Editing a nanobody against a DsrE/DsrF-like protein

The surface this nanobody covers is a patchwork of helix, strand and loop, with hydrophobic side chains scattered among charged ones. It belongs to a DsrE/DsrF-like protein from the Bacteroidota/Chlorobiota group. Every structure and binding effect here is a model's presumably reasonable guess, not a measurement.

Target sequence: MKRATTYLLGVLLISFFVTSLQAQEKDKLQDKEGLFLHITTSYDNPHRLLMPLKMATMMANDKAVLIYMDIEAVKILVKGSKDITHPDFESAHTYIKKLLEMGVEIYACPTCLKVAGFKTEDLMDGIKPANKERFFNFTKGRILSLSY

Starting nanobody: QVQLQESGGGLVQAGGSLRLSCAASGRTKYVNTMGWFRKAPGKEREFVAAIRLYNGRIYYADSVKGRFAFSRDNAKNTVYLQMNSLKPEDTAVYYCVAVRGFFNLDYIDSEDYYWGQGTQVTVSS

In silico complex, binder last:
Amino acid sequence: MKRATTYLLGVLLISFFVTSLQAQEKDKLQDKEGLFLHITTSYDNPHRLLMPLKMATMMANDKAVLIYMDIEAVKILVKGSKDITHPDFESAHTYIKKLLEMGVEIYACPTCLKVAGFKTEDLMDGIKPANKERFFNFTKGRILSLSY
Amino acid sequence: QVQLQESGGGLVQAGGSLRLSCAASGRTKYVNTMGWFRKAPGKEREFVAAIRLYNGRIYYADSVKGRFAFSRDNAKNTVYLQMNSLKPEDTAVYYCVAVRGFFNLDYIDSEDYYWGQGTQVTVSS
Repeated sequence: MKRATTYLLGVLLISFFVTSLQAQEKDKLQDKEGLFLHITTSYDNPHRLLMPLKMATMMANDKAVLIYMDIEAVKILVKGSKDITHPDFESAHTYIKKLLEMGVEIYACPTCLKVAGFKTEDLMDGIKPANKERFFNFTKGRILSLSY
Repeated sequence: QVQLQESGGGLVQAGGSLRLSCAASGRTKYVNTMGWFRKAPGKEREFVAAIRLYNGRIYYADSVKGRFAFSRDNAKNTVYLQMNSLKPEDTAVYYCVAVRGFFNLDYIDSEDYYWGQGTQVTVSS
């Protein structure tokens, strides 16, 4: 009787530890501090576009990063858009491709697309029309918000 | 969209080994994560292992760490899960997953997650 009771208690304790450790690993993957980058420029101010794109590539290894682009910035996000280059940076399309490969979400304002004469179907592969819920749930950690 | 073909499940005695494989096809551009989840009867779907494809970093659930080994073949868009020292509590349907976009373990029902149909792993005592 004592051996059977000991085995039952041991099995329960092991199961409880396994569940607790799985929860810790899940939280570790989701508790990153967040960077919300708001970008409003593109062809009108290449430096103001390229710097936050570069910063996002640097941060996305360790932080949750979400990029929201509206106003003039939506214009670089459509299929067939002319690239933006600067000698001290990678190109805008190069940064965007890298960010998408890293799993960074890049959102375009649907209203601003319409103002610029585009539809959401015109967006480059991997770019999404803005989703307000995701602005608040891309991380459980603290969020730094920067606007350019 | 992304299609996933799983294989390698089956019945094995405790202490045995199995190797799962999952091949991805379709719109695999910008798949940034591939991994495995499992669902046992009466339990919620739980994380097993994943790889972040851009840097090759592998994550394991603590319950399988040291027993399971994740690997990939980039040329074939295929990932593998080597499962050693199997226990009856490892019995579950194992699902391959591929993620295009938001990788968040609390949001696995999102449109960014692509799921295989699952392969049964049964570990008898």

Numbering runs sequentially along each chain, without an antibody scheme. Residues are the nanobody's unless assigned to the target. Each mutant is compared with the parent sequence, meaning the best design so far.

1. What does R100D do to CDR3, where Arg100 forms a salt bridge with target Asp125? Computed binding goes down. The mutant has no reliable pose, plausibly because two acids now face each other.

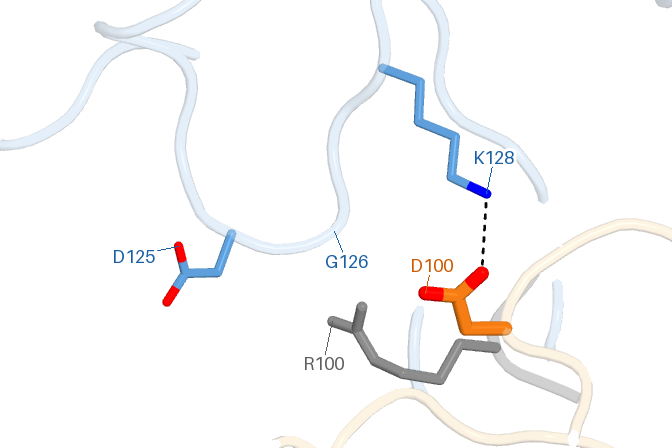
R100D beside target Asp125, Gly126 and Lys128, with the old side chain gray, the new one orange and target residues blue. Each close-up shows one of several predicted models, with close polar atoms joined by dashes; the text counts only contacts that most of the models share.

2. In CDR1, Tyr30 lies against target Lys97, Leu100, Glu101 and Asp125; how does Y30N fare? It underperforms in silico, and its placement is uncertain. A small amide probably cannot cover the surface that the ring spans.

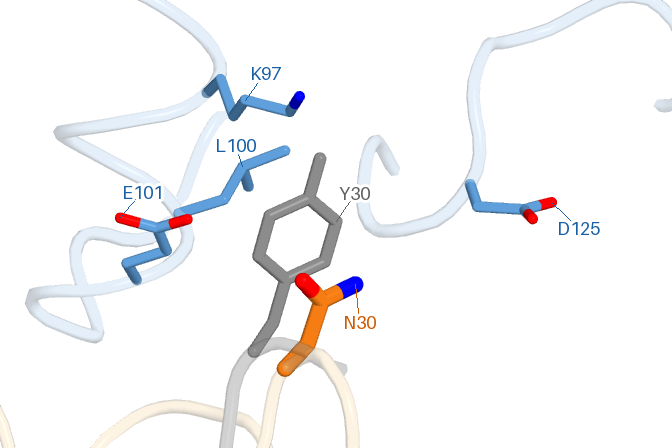
Y30N with target Lys97, Leu100, Glu101 and Asp125.

3. What follows from N32T, given that CDR1's Asn32 rests on target Gly103? The modelled interface deteriorates, leaving no dependable pose. Threonine's branch may fit poorly so near the target backbone.

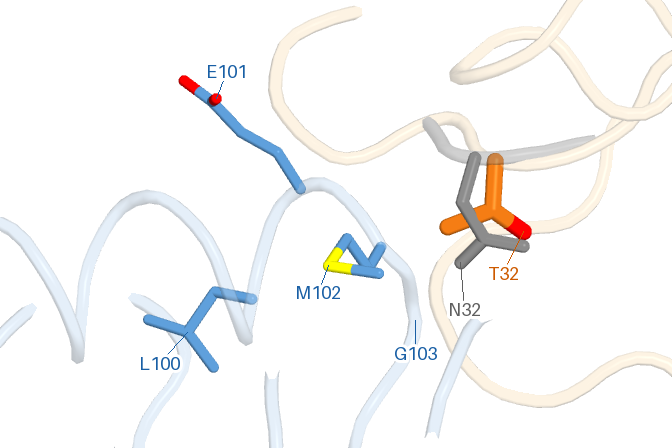
N32T near target Leu100, Glu101, Met102 and Gly103.

4. How does Y59W affect CDR2, where Tyr59 leans on target Leu29? The edit is predicted to be damaging. No convincing complex emerges, perhaps because the larger ring is hard to accommodate.

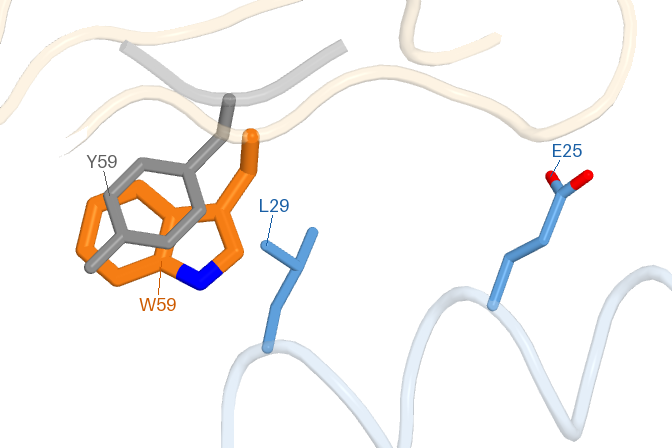
Y59W with target Glu25 and Leu29.

5. Tyr30 covers the patch around target Leu100, and Arg100 pairs with target Asp125; what happens with Y30R/R100Y? The mutant is inferior by the score and cannot be placed with confidence. Swapping ring and charge presumably preserves neither interaction, though either edit could be responsible.

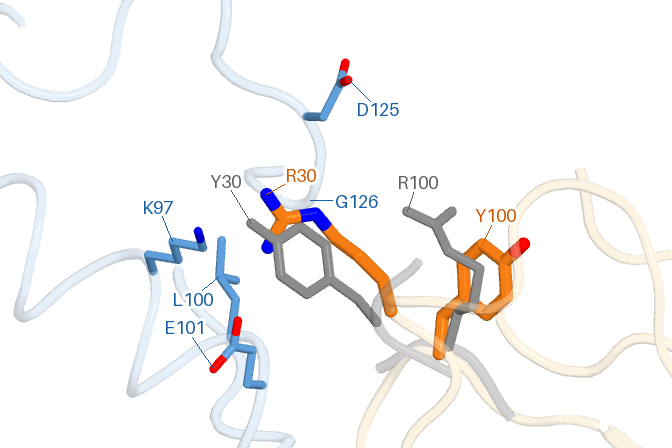
Y30R/R100Y with target Lys97, Leu100, Glu101, Asp125 and Gly126.

6. What about F102I/D112I in CDR3? Phe102 contacts target Glu105 and Phe138, while Asp112 bridges to target Lys128 and Arg134 but lies near the like-charged target Glu105. The modelled interface improves greatly, and this becomes the parent sequence. Ile102 keeps the old contacts, reaches target Ala64, and hydrogen-bonds through its backbone to target Gly103 and Glu105. Ile112 rests on target Arg134. Tyr54 gains target Glu101, while Asp106 loses a salt bridge to target Lys140. Isoleucine at 102 may let the loop settle closer, but this mutant cannot separate the edits.

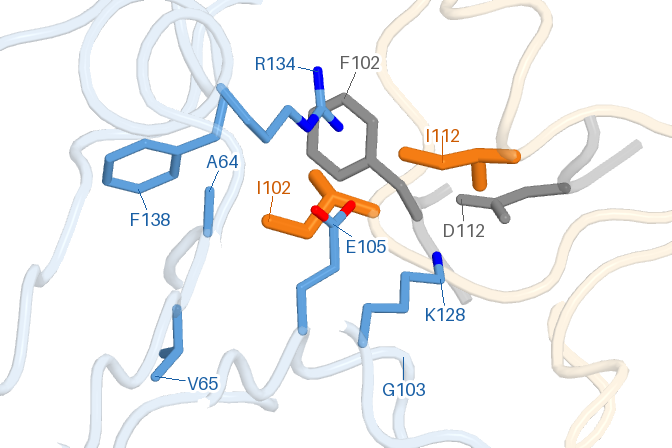
F102I/D112I among target Ala64, Gly103, Glu105, Lys128, Arg134 and Phe138.

7. Does I108T matter, when CDR3's Ile108 has no lasting target contact? It is predicted to be tolerated, with little change, and is not kept. Thr108 also stays clear of the target, which likely explains this, although Tyr30 picks up target Gly126.

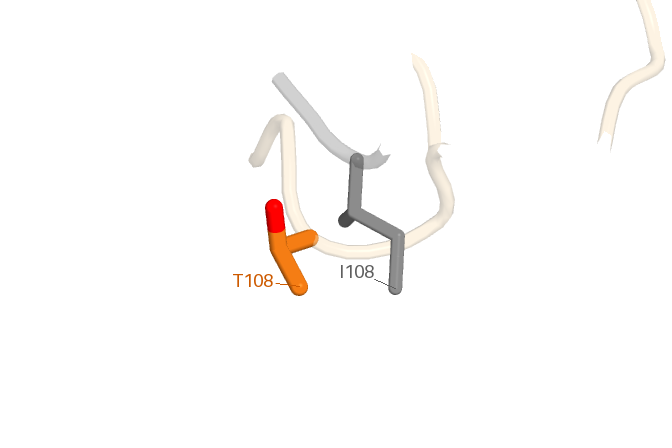
I108T, with no target residue close enough to draw.

8. Arg100 now has a backbone hydrogen bond to target Lys128 alongside its bridge to target Asp125; what does R100E bring? Computed binding falls. Glu100 bridges to target Lys128 instead, Tyr30 trades target Lys97 for Gly126, and Leu105 meets target Lys26. As with aspartate, an acid near target Asp125 seems unwelcome, even with a new partner.

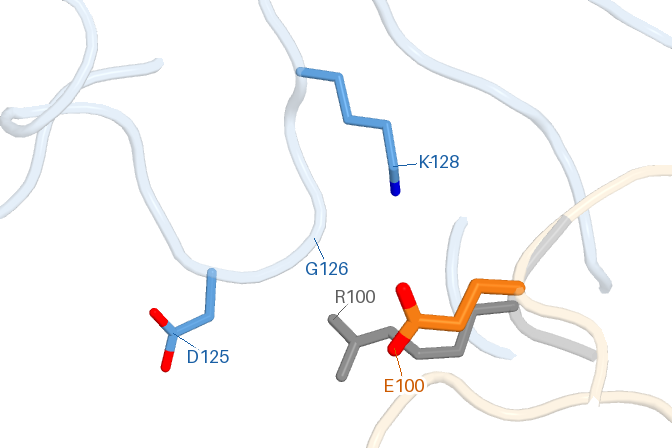
R100E with target Asp125, Gly126 and Lys128.

9. How does CDR3 take G101K/L105T, where Gly101 grazes target Gly103 and Glu105, and Leu105 sits against target Gln30? The mutant is far inferior by the score, with no trustworthy pose. Lysine may crowd a spot suited to glycine, or threonine may cover too little.

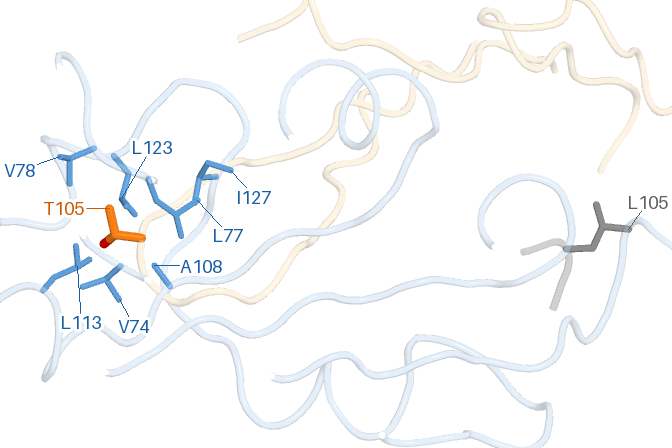
L105T, with the mutant overlaid on the parent's pose, near target Val74, Leu77, Val78 and Leu113.

10. Tyr59 touches target Leu29, and CDR3's Asp106 currently has no steady partner; what comes of Y59F/D106G? Computed binding drops sharply, and the pose becomes uncertain. The earlier contacts do not explain this; the missing hydroxyl or a floppier loop might.

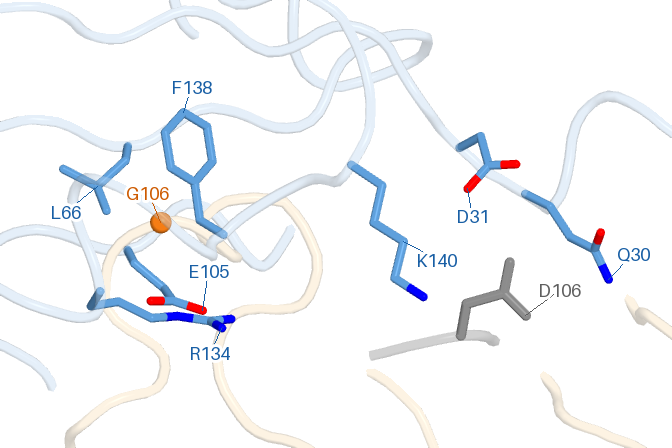
D106G, with the mutant overlaid on the parent's pose, near target Gln30, Asp31, Phe138 and Lys140.

11. What does L105F change, with Leu105 lying against target Gln30? The mutant performs about equally in silico and is not adopted. Phe105 only brushes target Gln30, Tyr54 hydrogen-bonds to target Asn61, and Tyr30 exchanges target Lys97 for Gly126. The extra bulk apparently adds little.

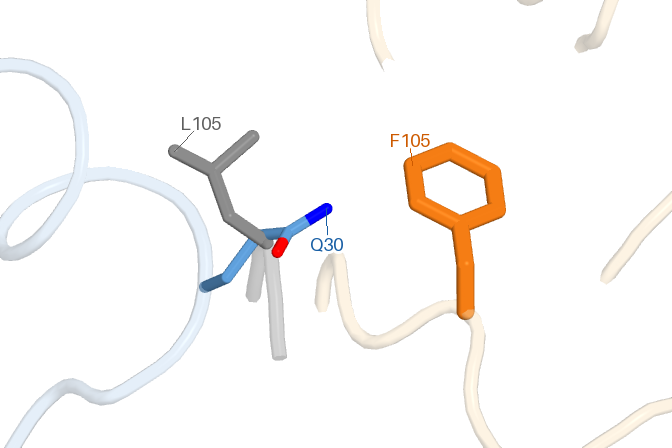
L105F beside target Gln30, with the parent overlaid on the mutant's pose.

12. Where does R100K lead, given Arg100's links to target Asp125 and Lys128? It is predicted to be advantageous and is carried forward. Lys100 loses the salt bridge and merely skims target Lys128, but Tyr30 gains target Gly126 and Asp106 again pairs with target Lys140. Taken with the acidic mutants, this suggests that positive charge suits the position without needing a direct bridge.

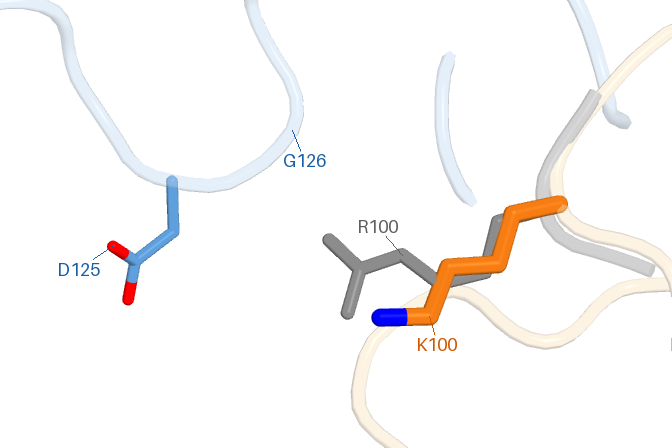
R100K with target Asp125 and Gly126.

13. What is the effect of I102F/Y107R in CDR3, where Ile102 nestles against target Ala64, Glu105 and Phe138, and Tyr107 against target Asn137? The modelled interface deteriorates markedly. Phe102 keeps the backbone hydrogen bonds and target Ala64, but trades packing on target Glu105 and Phe138 for Lys32. Arg107 retains target Asn137 and bridges to target Glu133, while the Lys100 backbone bonds to target Lys128. The lost packing may outweigh these gains, though neither edit is isolated.

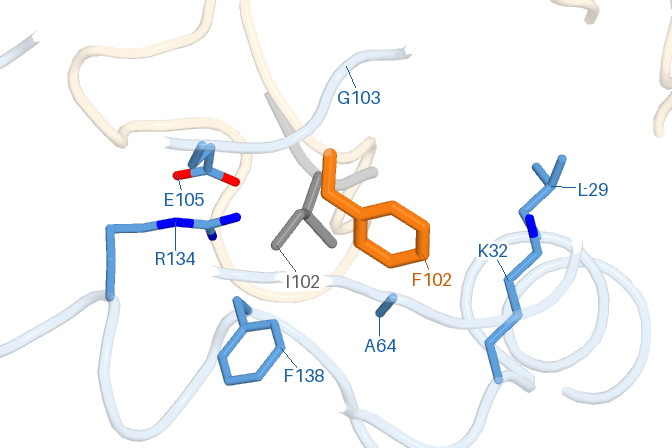
I102F among target Lys32, Ala64, Gly103, Glu105 and Phe138.

14. In CDR2, Tyr54 rests on target Met102; how does Y54R compare? It underperforms badly in silico. The pose shifts and Arg54 lies against target Asp62. Arg27 bridges to target Glu101, while Tyr30 leaves target Lys97, Leu100 and Asp125 for Met102. The ring at 54 probably helps hold the neighbouring loop in register.

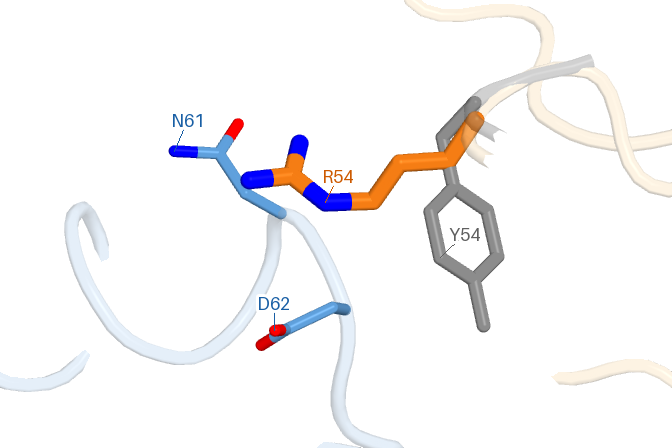
Y54R near target Asn61 and Asp62, with the parent overlaid on the mutant's pose.

15. What does I102P do, where Ile102 combines side-chain packing with backbone bonds to target Gly103 and Glu105? It is predicted to be severely damaging, and no credible pose remains. Proline lacks an amide hydrogen and constrains the backbone, so it likely disrupts that pairing.

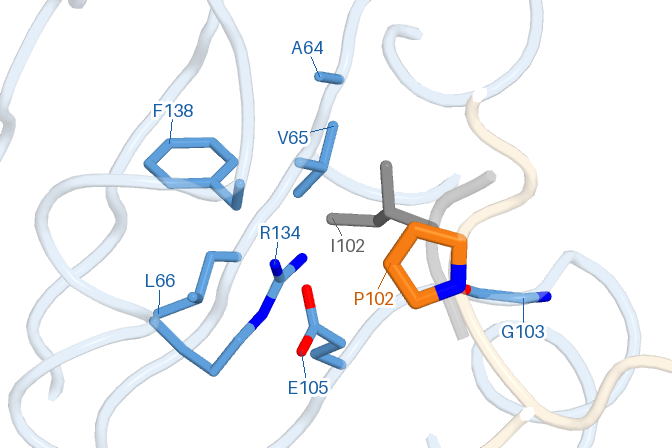
I102P near target Ala64, Gly103, Glu105 and Phe138.

16. Ile112 now lies against target Glu105; what results from I112D? The mutant is superior by the score and is kept. Asp112 bridges to target Lys128, apparently outweighing its closeness to target Glu105. The backbones of Phe103 and Leu105 gain hydrogen bonds to target Lys32 and Leu29 respectively, although Arg52 nears the like-charged target Lys32 and Asp106 loses its bridge. This reversal suggests that F102I drove the gain in mutant 6.

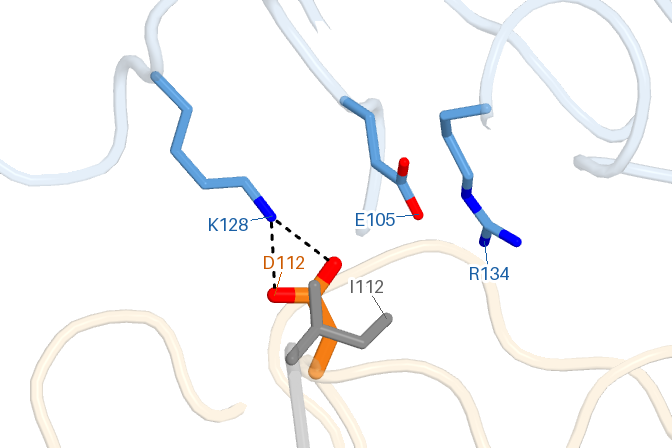
I112D with target Glu105, Lys128 and Arg134.

The best design overall differs from the start by R100K/F102I. Its predicted binding is far better, and its interface is confidently modelled.

Final nanobody: QVQLQESGGGLVQAGGSLRLSCAASGRTKYVNTMGWFRKAPGKEREFVAAIRLYNGRIYYADSVKGRFAFSRDNAKNTVYLQMNSLKPEDTAVYYCVAVKGIFNLDYIDSEDYYWGQGTQVTVSS

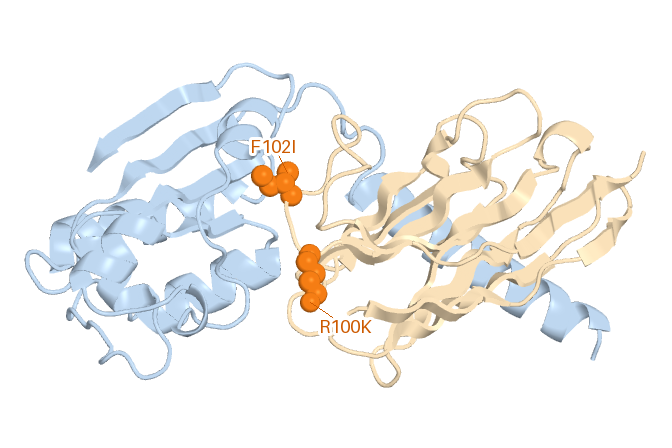
The final complex, with the target pale blue, the nanobody pale orange and side chains that differ from the start as orange spheres.

What does this target want? The predictions favor isoleucine at 102, packed against target Ala64, Glu105 and Phe138, with its backbone free to bond to target Gly103 and Glu105. They favor tyrosines at 30, 54 and 59, covering target Leu100, Met102 and Leu29 respectively, and asparagine at 32 against target Gly103. Lysine is preferred at 100 and aspartate at 112, the latter paired with target Lys128. Tyr107, never edited alone, lines the target from Asn137 to Lys140 in the final model. There is some latitude for threonine at 108 or phenylalanine at 105.

The predictions disfavor acids at 100, proline at 102, arginine at 54, asparagine at 30, threonine at 32 and tryptophan at 59. Edits at 101 and 106 also warrant caution, though each was tried only in a pair. On this surface, a new salt bridge appears to be poor compensation for lost packing.